Mutations in an antibody Fv against Liberibacter ribosomal protein uL18

The target, large ribosomal subunit protein uL18 from Liberibacter: MATKKKVLARRISRIRRHLKSVSRGRLRLSVCRSSKHIYGQIIDDSIGHTLVSASSLNEPLRSSLKTGANIVAATAVGNLLVERAVKVGVKSVYFDRGKHLYCGRIAALADAVRKGGVSF

The starting binder, an antibody Fv: VH: QITLKESGPTLVKPTQTLTLTCTVSGFSLKIYQVNWIRQPPGKALEWLGVIGLEGFTVYNAAFMSRLTITKDNSKNQVVLTMNNMDPVDTATYYCARDNLALHWFSFDYWGQGTLVTVSS VL: DIQMTQSPSSLSASVGDRVTITCKASQDIYDDLAWYQQKPGKAPKLLIYDASKRHTGVPDRFSGSGYGTDFTFTISSLQPEDIATYFCQQYSNYPSTFGQGTKLEIK

Structure prediction before any mutation:
């Protein structure tokens, strides 16, 4: 546990330094859902790398949520994603909803990210 | 049954530090954010801050220099610490939970509140 | 910070009257507005969220409308138990801010 926390802290520091160096970062908020789960990522396309992510399938939310299929789960995933994003200095993204409509769980997650302080 | 309850001292002397504990039941602090709000006698509510799922905090800038919010998920507790109390800080202090469902970021459950008087 | 300006500050009305209270936001808050009822010595109770949606268990006589900066709260037929202070809250941006309240009294 202590070793994993130190590894996470070093990752956060690297992400922050990278965001500063690129100056024009076109960061992408990518949101996907399945019948049972919902996922969010913030991706730096210039390096093809996910900076932060959250999902109903992974901890800490997996063990705490009754289901990944409802609005409450989507909002919780969005709140976790934006918390992680702000912590590493993400300020703005563009939203890639793919072919999903901006409604239901997709909207709940994205709205939580916007209201948590990441513009798009 | 969803409950929040504030506890701590009801009388504090000027310059002392206030510590209040919000004990929650019926929901998980791993999923829901908890806010602190206060209401000076006869005046409007003032939002103090919020603590996120992984402990990231957002504070009202007016109180930021003297305010700390922490939590312990295993104890179901959220703790407010406010330094350098002044008679103008006399208020009823509430903790409240963010609504994650259709009420998004409104406060659907509040504690009863605790009146804190700051006087010599 | 987004300022919430509420009017009137106090209001006196008779049982059965239609009561209207307004809130104005200093910038666009979309529909991110709630209305609360607070009785003396009690915690606020949520009545309306997202500008127009009634919270569970709230009587039909309470309603809300608006989008953007101008919002209205209505009690269609005032009841004696509606004596309280009513206030709005914006939750579009941090810090969340509240209207100064409207004290409602029954004649």

The site is a mostly helical surface of the target. At the start, CDR-H1 rests against target Ser64 and Leu65, while CDR-H2 meets target Leu80, Glu83, Arg84 and Val86. CDR-H3 lies on target Thr75, Ala112 and Lys115, and that lysine also forms a salt bridge with VL Asp32. Binder residues are marked VH or VL, and numbering is sequential along each chain.

All structures and binding outcomes here are computer predictions, not measurements. Each candidate is made from the incumbent, the best design so far, and compared with it.

In which direction does VH F105R shift affinity for the target?

Prediction: Upward; affinity likely rises. In CDR-H3, VH Phe105 lies against target Lys115. Arginine keeps that contact and adds a hydrogen bond to target Asn79. Elsewhere, VH Leu53 gains contact with target Leu80, and VH Trp104 leaves target Ala112. Arginine may suit this spot because its long stem can pack while its tip donates hydrogen bonds, which a phenyl ring cannot do. The mutation is carried forward.

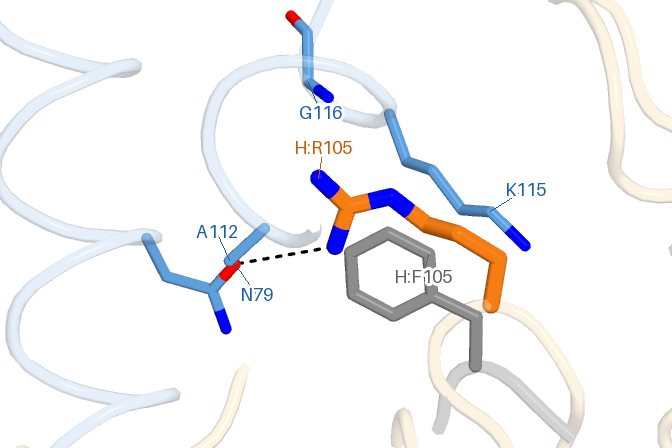
VH F105R near target Asn79, Ala112 and Lys115, with the old side chain in gray, the new one in orange and target residues in blue. Here and below, any dashes link polar atoms that lie close in one sampled model; the discussion ignores those that don't recur across predictions.

Does VH H103P strengthen the binder's hold on the target?

Prediction: Yes, it strengthens modelled binding. VH His103, in CDR-H3, has no stable contact with the target, whereas proline sits against target Ala108 and Asp111. Its compact ring probably fits this helical surface better, and its restricted backbone may also steady the loop. This candidate becomes the incumbent.

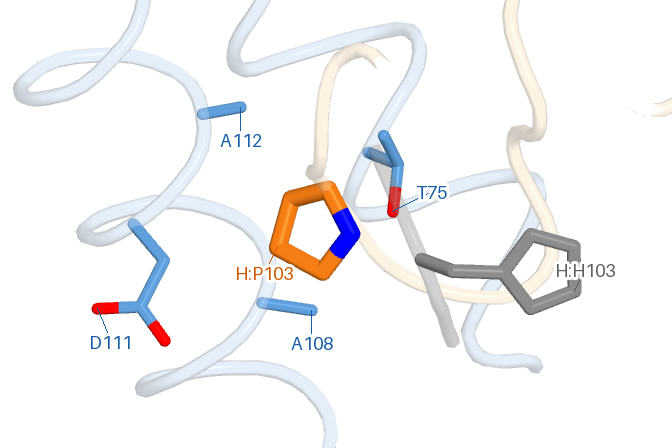
VH H103P with target Thr75, Ala108, Asp111 and Ala112, the old binder superimposed on the new pose.

What is the consequence of VH Q33H for binding?

Prediction: Decline. VH Gln33, in CDR-H1, rests on target Asn79. Histidine does too, and VH Leu53 gains a contact with the same asparagine, so the contacts do not explain the predicted loss. The incumbent keeps its glutamine.

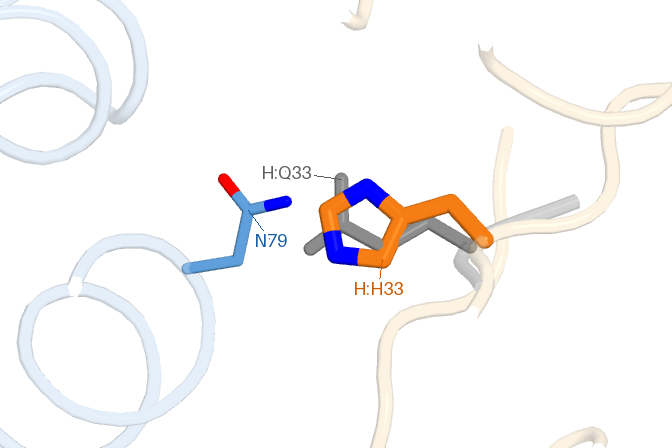
VH Q33H beside target Asn79.

Should VH A101Y be avoided?

Prediction: Yes, binding is expected to drop. VH Ala101, in CDR-H3, only grazes target Ile71 and Val72. Tyrosine, though much larger, manages just a glancing contact with Ile71. The ring seems to find no pocket, adding bulk without useful packing. Alanine stays.

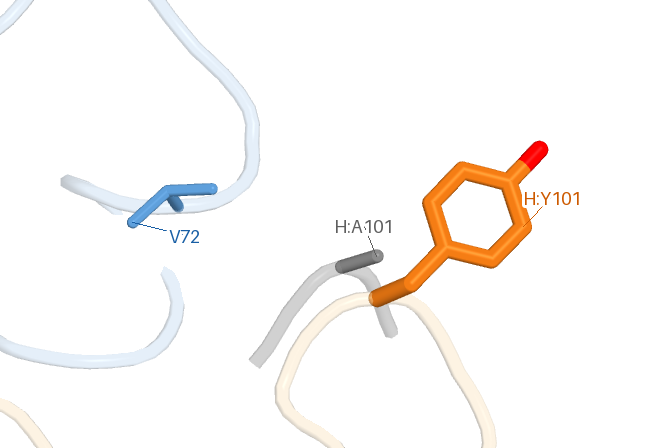
VH A101Y beside target Val72.

Does the VH L53D candidate retain less affinity than the incumbent?

Prediction: Yes, it is computed to retain far less. VH Leu53, in CDR-H2, nestles against target Leu80 and has a backbone hydrogen bond with target Glu83. With aspartate, the binder cannot be placed reliably, so its new contacts are unknown. A likely cause is that the mutation removes a hydrophobic partner for Leu80 and brings a negative charge close to Glu83. It is set aside.

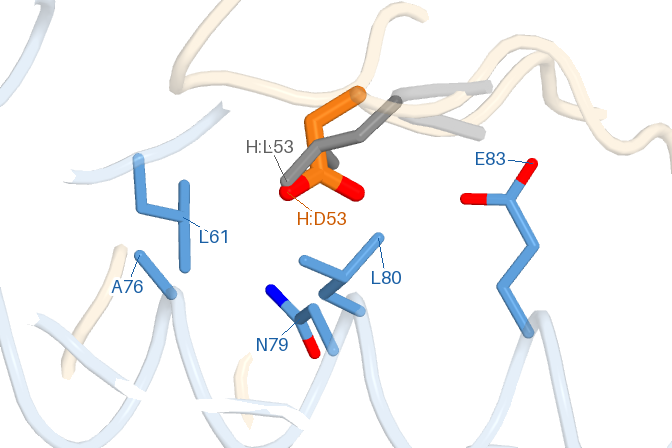
VH L53D overlaid on the earlier design's pose, with target Leu61, Ala76, Asn79, Leu80 and Glu83.

Which way does VH L100V move affinity?

Prediction: Downward; affinity likely drops. VH Leu100, in CDR-H3, packs against target Val72 and Thr75 and has a backbone hydrogen bond with Thr75. Valine loses these interactions and merely brushes target Ile71 and Val72. Both side chains are hydrophobic, but valine is shorter and branches nearer the backbone, so reach and shape probably matter here. Leucine is retained.

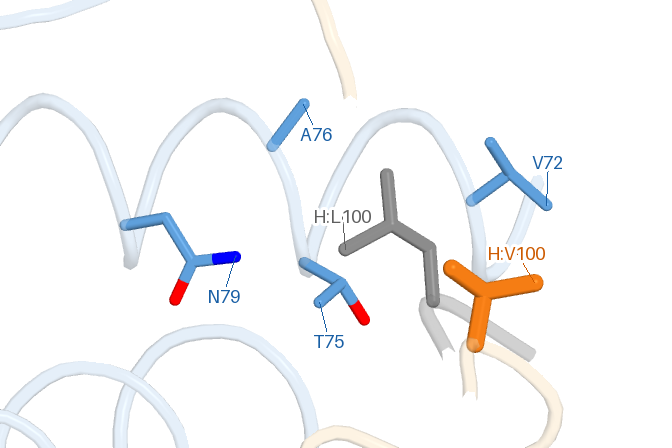
VH L100V with target Val72, Thr75, Ala76 and Asn79.

Does VH F56Y tighten the binder's grip?

Prediction: No, modelled binding stays roughly where it was. At this CDR-H2 position, either residue lies against target Glu83, Val86 and Lys87 and has a backbone hydrogen bond with Glu83. The shared aromatic ring appears to do the packing, with the added hydroxyl finding no partner. The incumbent keeps phenylalanine.

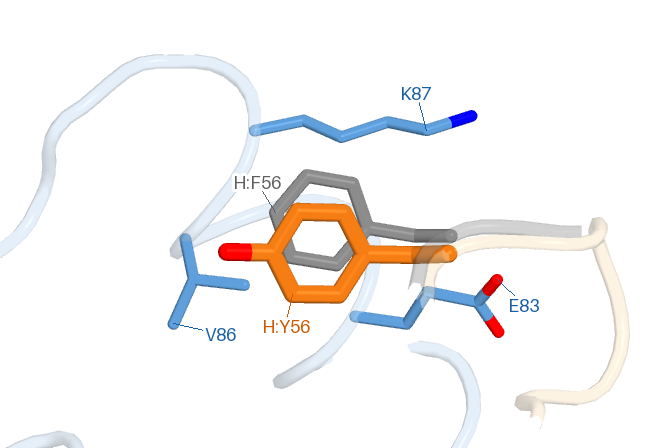
VH F56Y with target Glu83, Val86 and Lys87.

What verdict describes the effect of VH Q33Y on binding?

Prediction: Improvement. Where VH Gln33 simply rests on target Asn79, tyrosine packs against both Asn79 and Glu83 of the target, and hydrogen bonds to Glu83 and to the backbone of Asn79. CDR-H2 contacts change too. VH Leu53 now packs against Glu83, VH Gly55 and VH Phe56 give up their backbone hydrogen bonds with it, and VH Phe56 leaves target Lys87.

Since histidine fares worse here, a ring alone is not enough. Tyrosine's advantage probably lies in its longer reach and terminal hydroxyl. The mutation joins the incumbent.

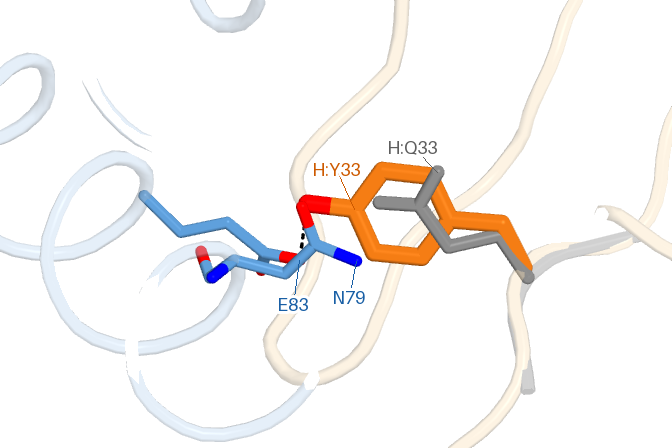
VH Q33Y with target Asn79 and Glu83, the old binder superimposed on the new pose.

Is VH R105Y a mutation to avoid?

Prediction: Not necessarily; it is computed to be about neutral. In this incumbent, VH Arg105 engages the target through its hydrogen bond to Asn79. Tyrosine trades that for packing against target Thr75, Ala112 and Lys115. Meanwhile, VL Tyr94 gains contact with Lys115, and VL Asp32 loses its salt bridge to it. The gains and losses plausibly cancel, and arginine stays.

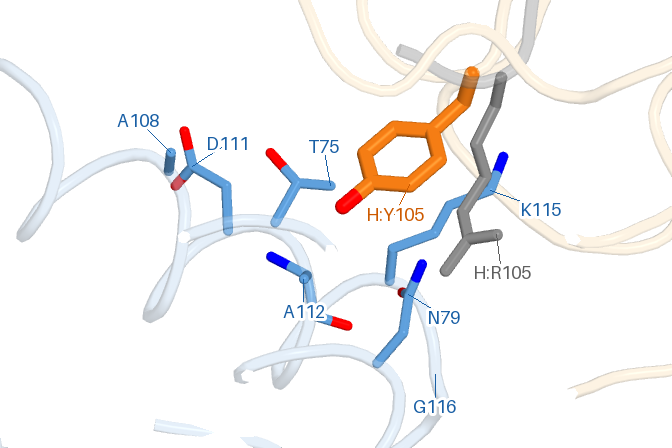
VH R105Y among target Thr75, Asn79, Ala108, Asp111, Ala112 and Lys115.

Does the VH L102S candidate have less affinity than the incumbent?

Prediction: No, it is expected to have more. VH Leu102, in CDR-H3, only skims target Ile71, and serine touches target Ile71 and Thr75 just as lightly. The clearer changes are elsewhere: VH Pro103 gains packing against target Ala112 and VH Arg105 against target Lys115, although the salt bridge from VL Asp32 to Lys115 is lost. Replacing a poorly buried hydrophobic side chain with a small polar one may let its neighbors settle closer. This candidate takes over as incumbent.

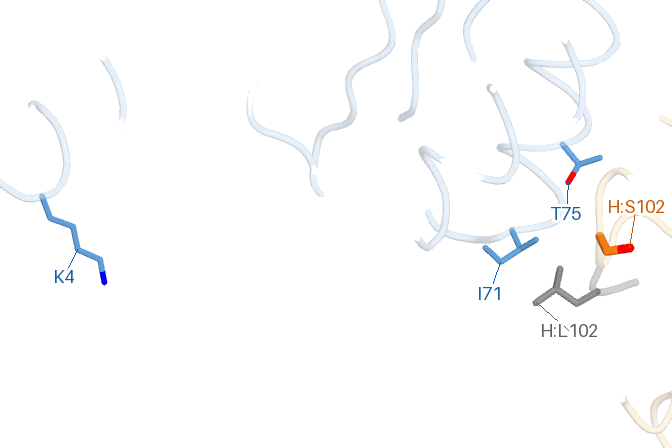
VH L102S with target Lys4, Ile71 and Thr75.

In which direction does affinity move with VH P103H?

Prediction: Downward; affinity likely falls. VH Pro103 sits against target Asp111 and Ala112, while the restored histidine hardly reaches Asp111. VH Trp104 also loses contact with Asp111, and VL Ser92 loses a backbone hydrogen bond with target Lys115. These wider losses support the idea that proline helps position its surroundings, and it is kept.

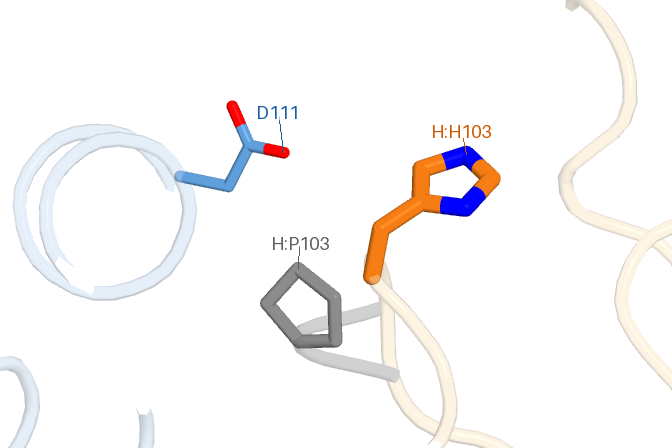
VH P103H beside target Asp111, the old binder superimposed on the new pose.

Does VH R105Y strengthen binding with VH Ser102 in place?

Prediction: No, modelled binding gets weaker. VH Arg105 now both hydrogen bonds to target Asn79 and lies along target Lys115. Tyrosine makes only faint contact with Lys115, and the backbone hydrogen bond between VL Ser92 and that lysine disappears. The packing that seemed to compensate alongside VH Leu102 is absent, which suggests that a neutral swap can become costly once a neighbor changes. Arginine remains.

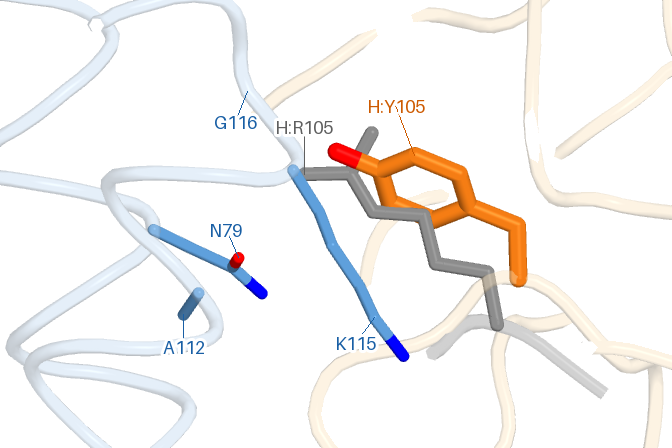
VH R105Y with target Asn79, Ala112, Lys115 and Gly116.

What does VH L53D mean for binding in the current incumbent?

Prediction: Decline, and a large one. VH Leu53 now packs against both Leu80 and Glu83 of the target and keeps its backbone hydrogen bond with Glu83. Aspartate again leaves the binder without a dependable placement. The intervening mutations apparently cannot offset a charge at this hydrophobic contact, and the incumbent stands.

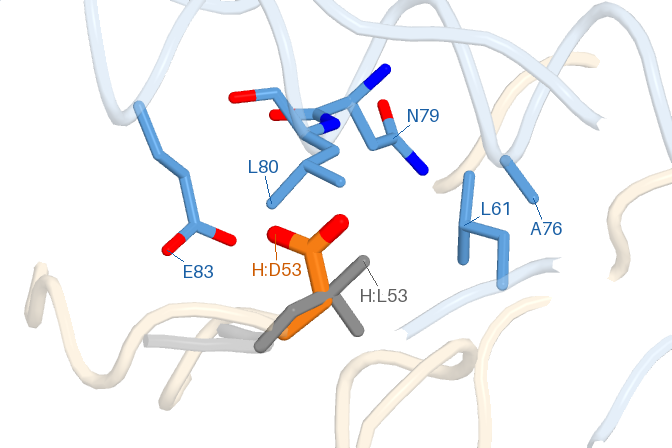
VH L53D overlaid on the earlier design's pose, near target Leu61, Ala76, Asn79, Leu80 and Glu83.

Should VH L53R be avoided?

Prediction: Yes, computed binding drops sharply. A positive side chain might seem a good match for target Glu83. Yet replacing VH Leu53, with its packing against target Leu80 and Glu83, yields no trustworthy pose from which to read new contacts. Because both charges fare badly, repulsion from Glu83 cannot be the whole explanation, and loss of a snug hydrophobic fit is the likelier common cause. Leucine stays.

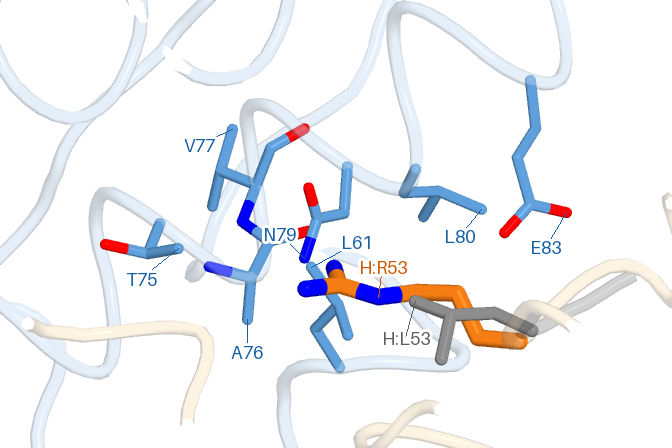
VH L53R overlaid on the earlier design's pose, with target Leu61, Ala76, Val77, Leu80 and Glu83.

The best design of the series carries VH F105R, H103P, Q33Y and L102S, with VL unchanged. It is predicted to bind far better than the start, and its interface is modelled with confidence.

Its sequence: VH: QITLKESGPTLVKPTQTLTLTCTVSGFSLKIYYVNWIRQPPGKALEWLGVIGLEGFTVYNAAFMSRLTITKDNSKNQVVLTMNNMDPVDTATYYCARDNLASPWRSFDYWGQGTLVTVSS VL: DIQMTQSPSSLSASVGDRVTITCKASQDIYDDLAWYQQKPGKAPKLLIYDASKRHTGVPDRFSGSGYGTDFTFTISSLQPEDIATYFCQQYSNYPSTFGQGTKLEIK

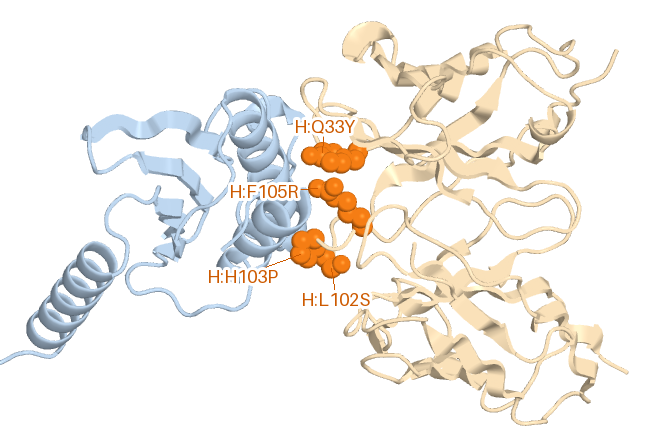
The whole final complex, with the target in pale blue, the binder in pale orange and the side chains that differ from the start as orange spheres.

Along the target's helical stretch from Val72 to Arg84, the predictions favor well-fitted hydrophobic side chains supported by hydrogen bonds. VH Leu53 covers target Leu80 and Glu83, and VH Leu100 covers target Val72 and Thr75. VH Tyr33 spans target Asn79 and Glu83, while VH Arg105 has the length to bond with Asn79 and lie along target Lys115. Near target Asp111 and Ala112, they favor a compact proline at VH 103, preceded by a small serine at VH 102.

Other modelled contacts complete the interface, though no candidate tests them directly. VH Ile31 rests on target Ser64 and Leu65, VH Glu54 forms a salt bridge with target Arg84, and VH Trp104, VL Tyr91 and VL Ser92 gather around target Lys115. At VH 56, phenylalanine and tyrosine fare about equally where compared.

Above all, the predictions argue against a charge of either sign at VH 53. They also disfavor histidine at VH 33 or 103, the shorter valine at VH 100, a bulky tyrosine at VH 101 and, once VH Ser102 is present, tyrosine at VH 105.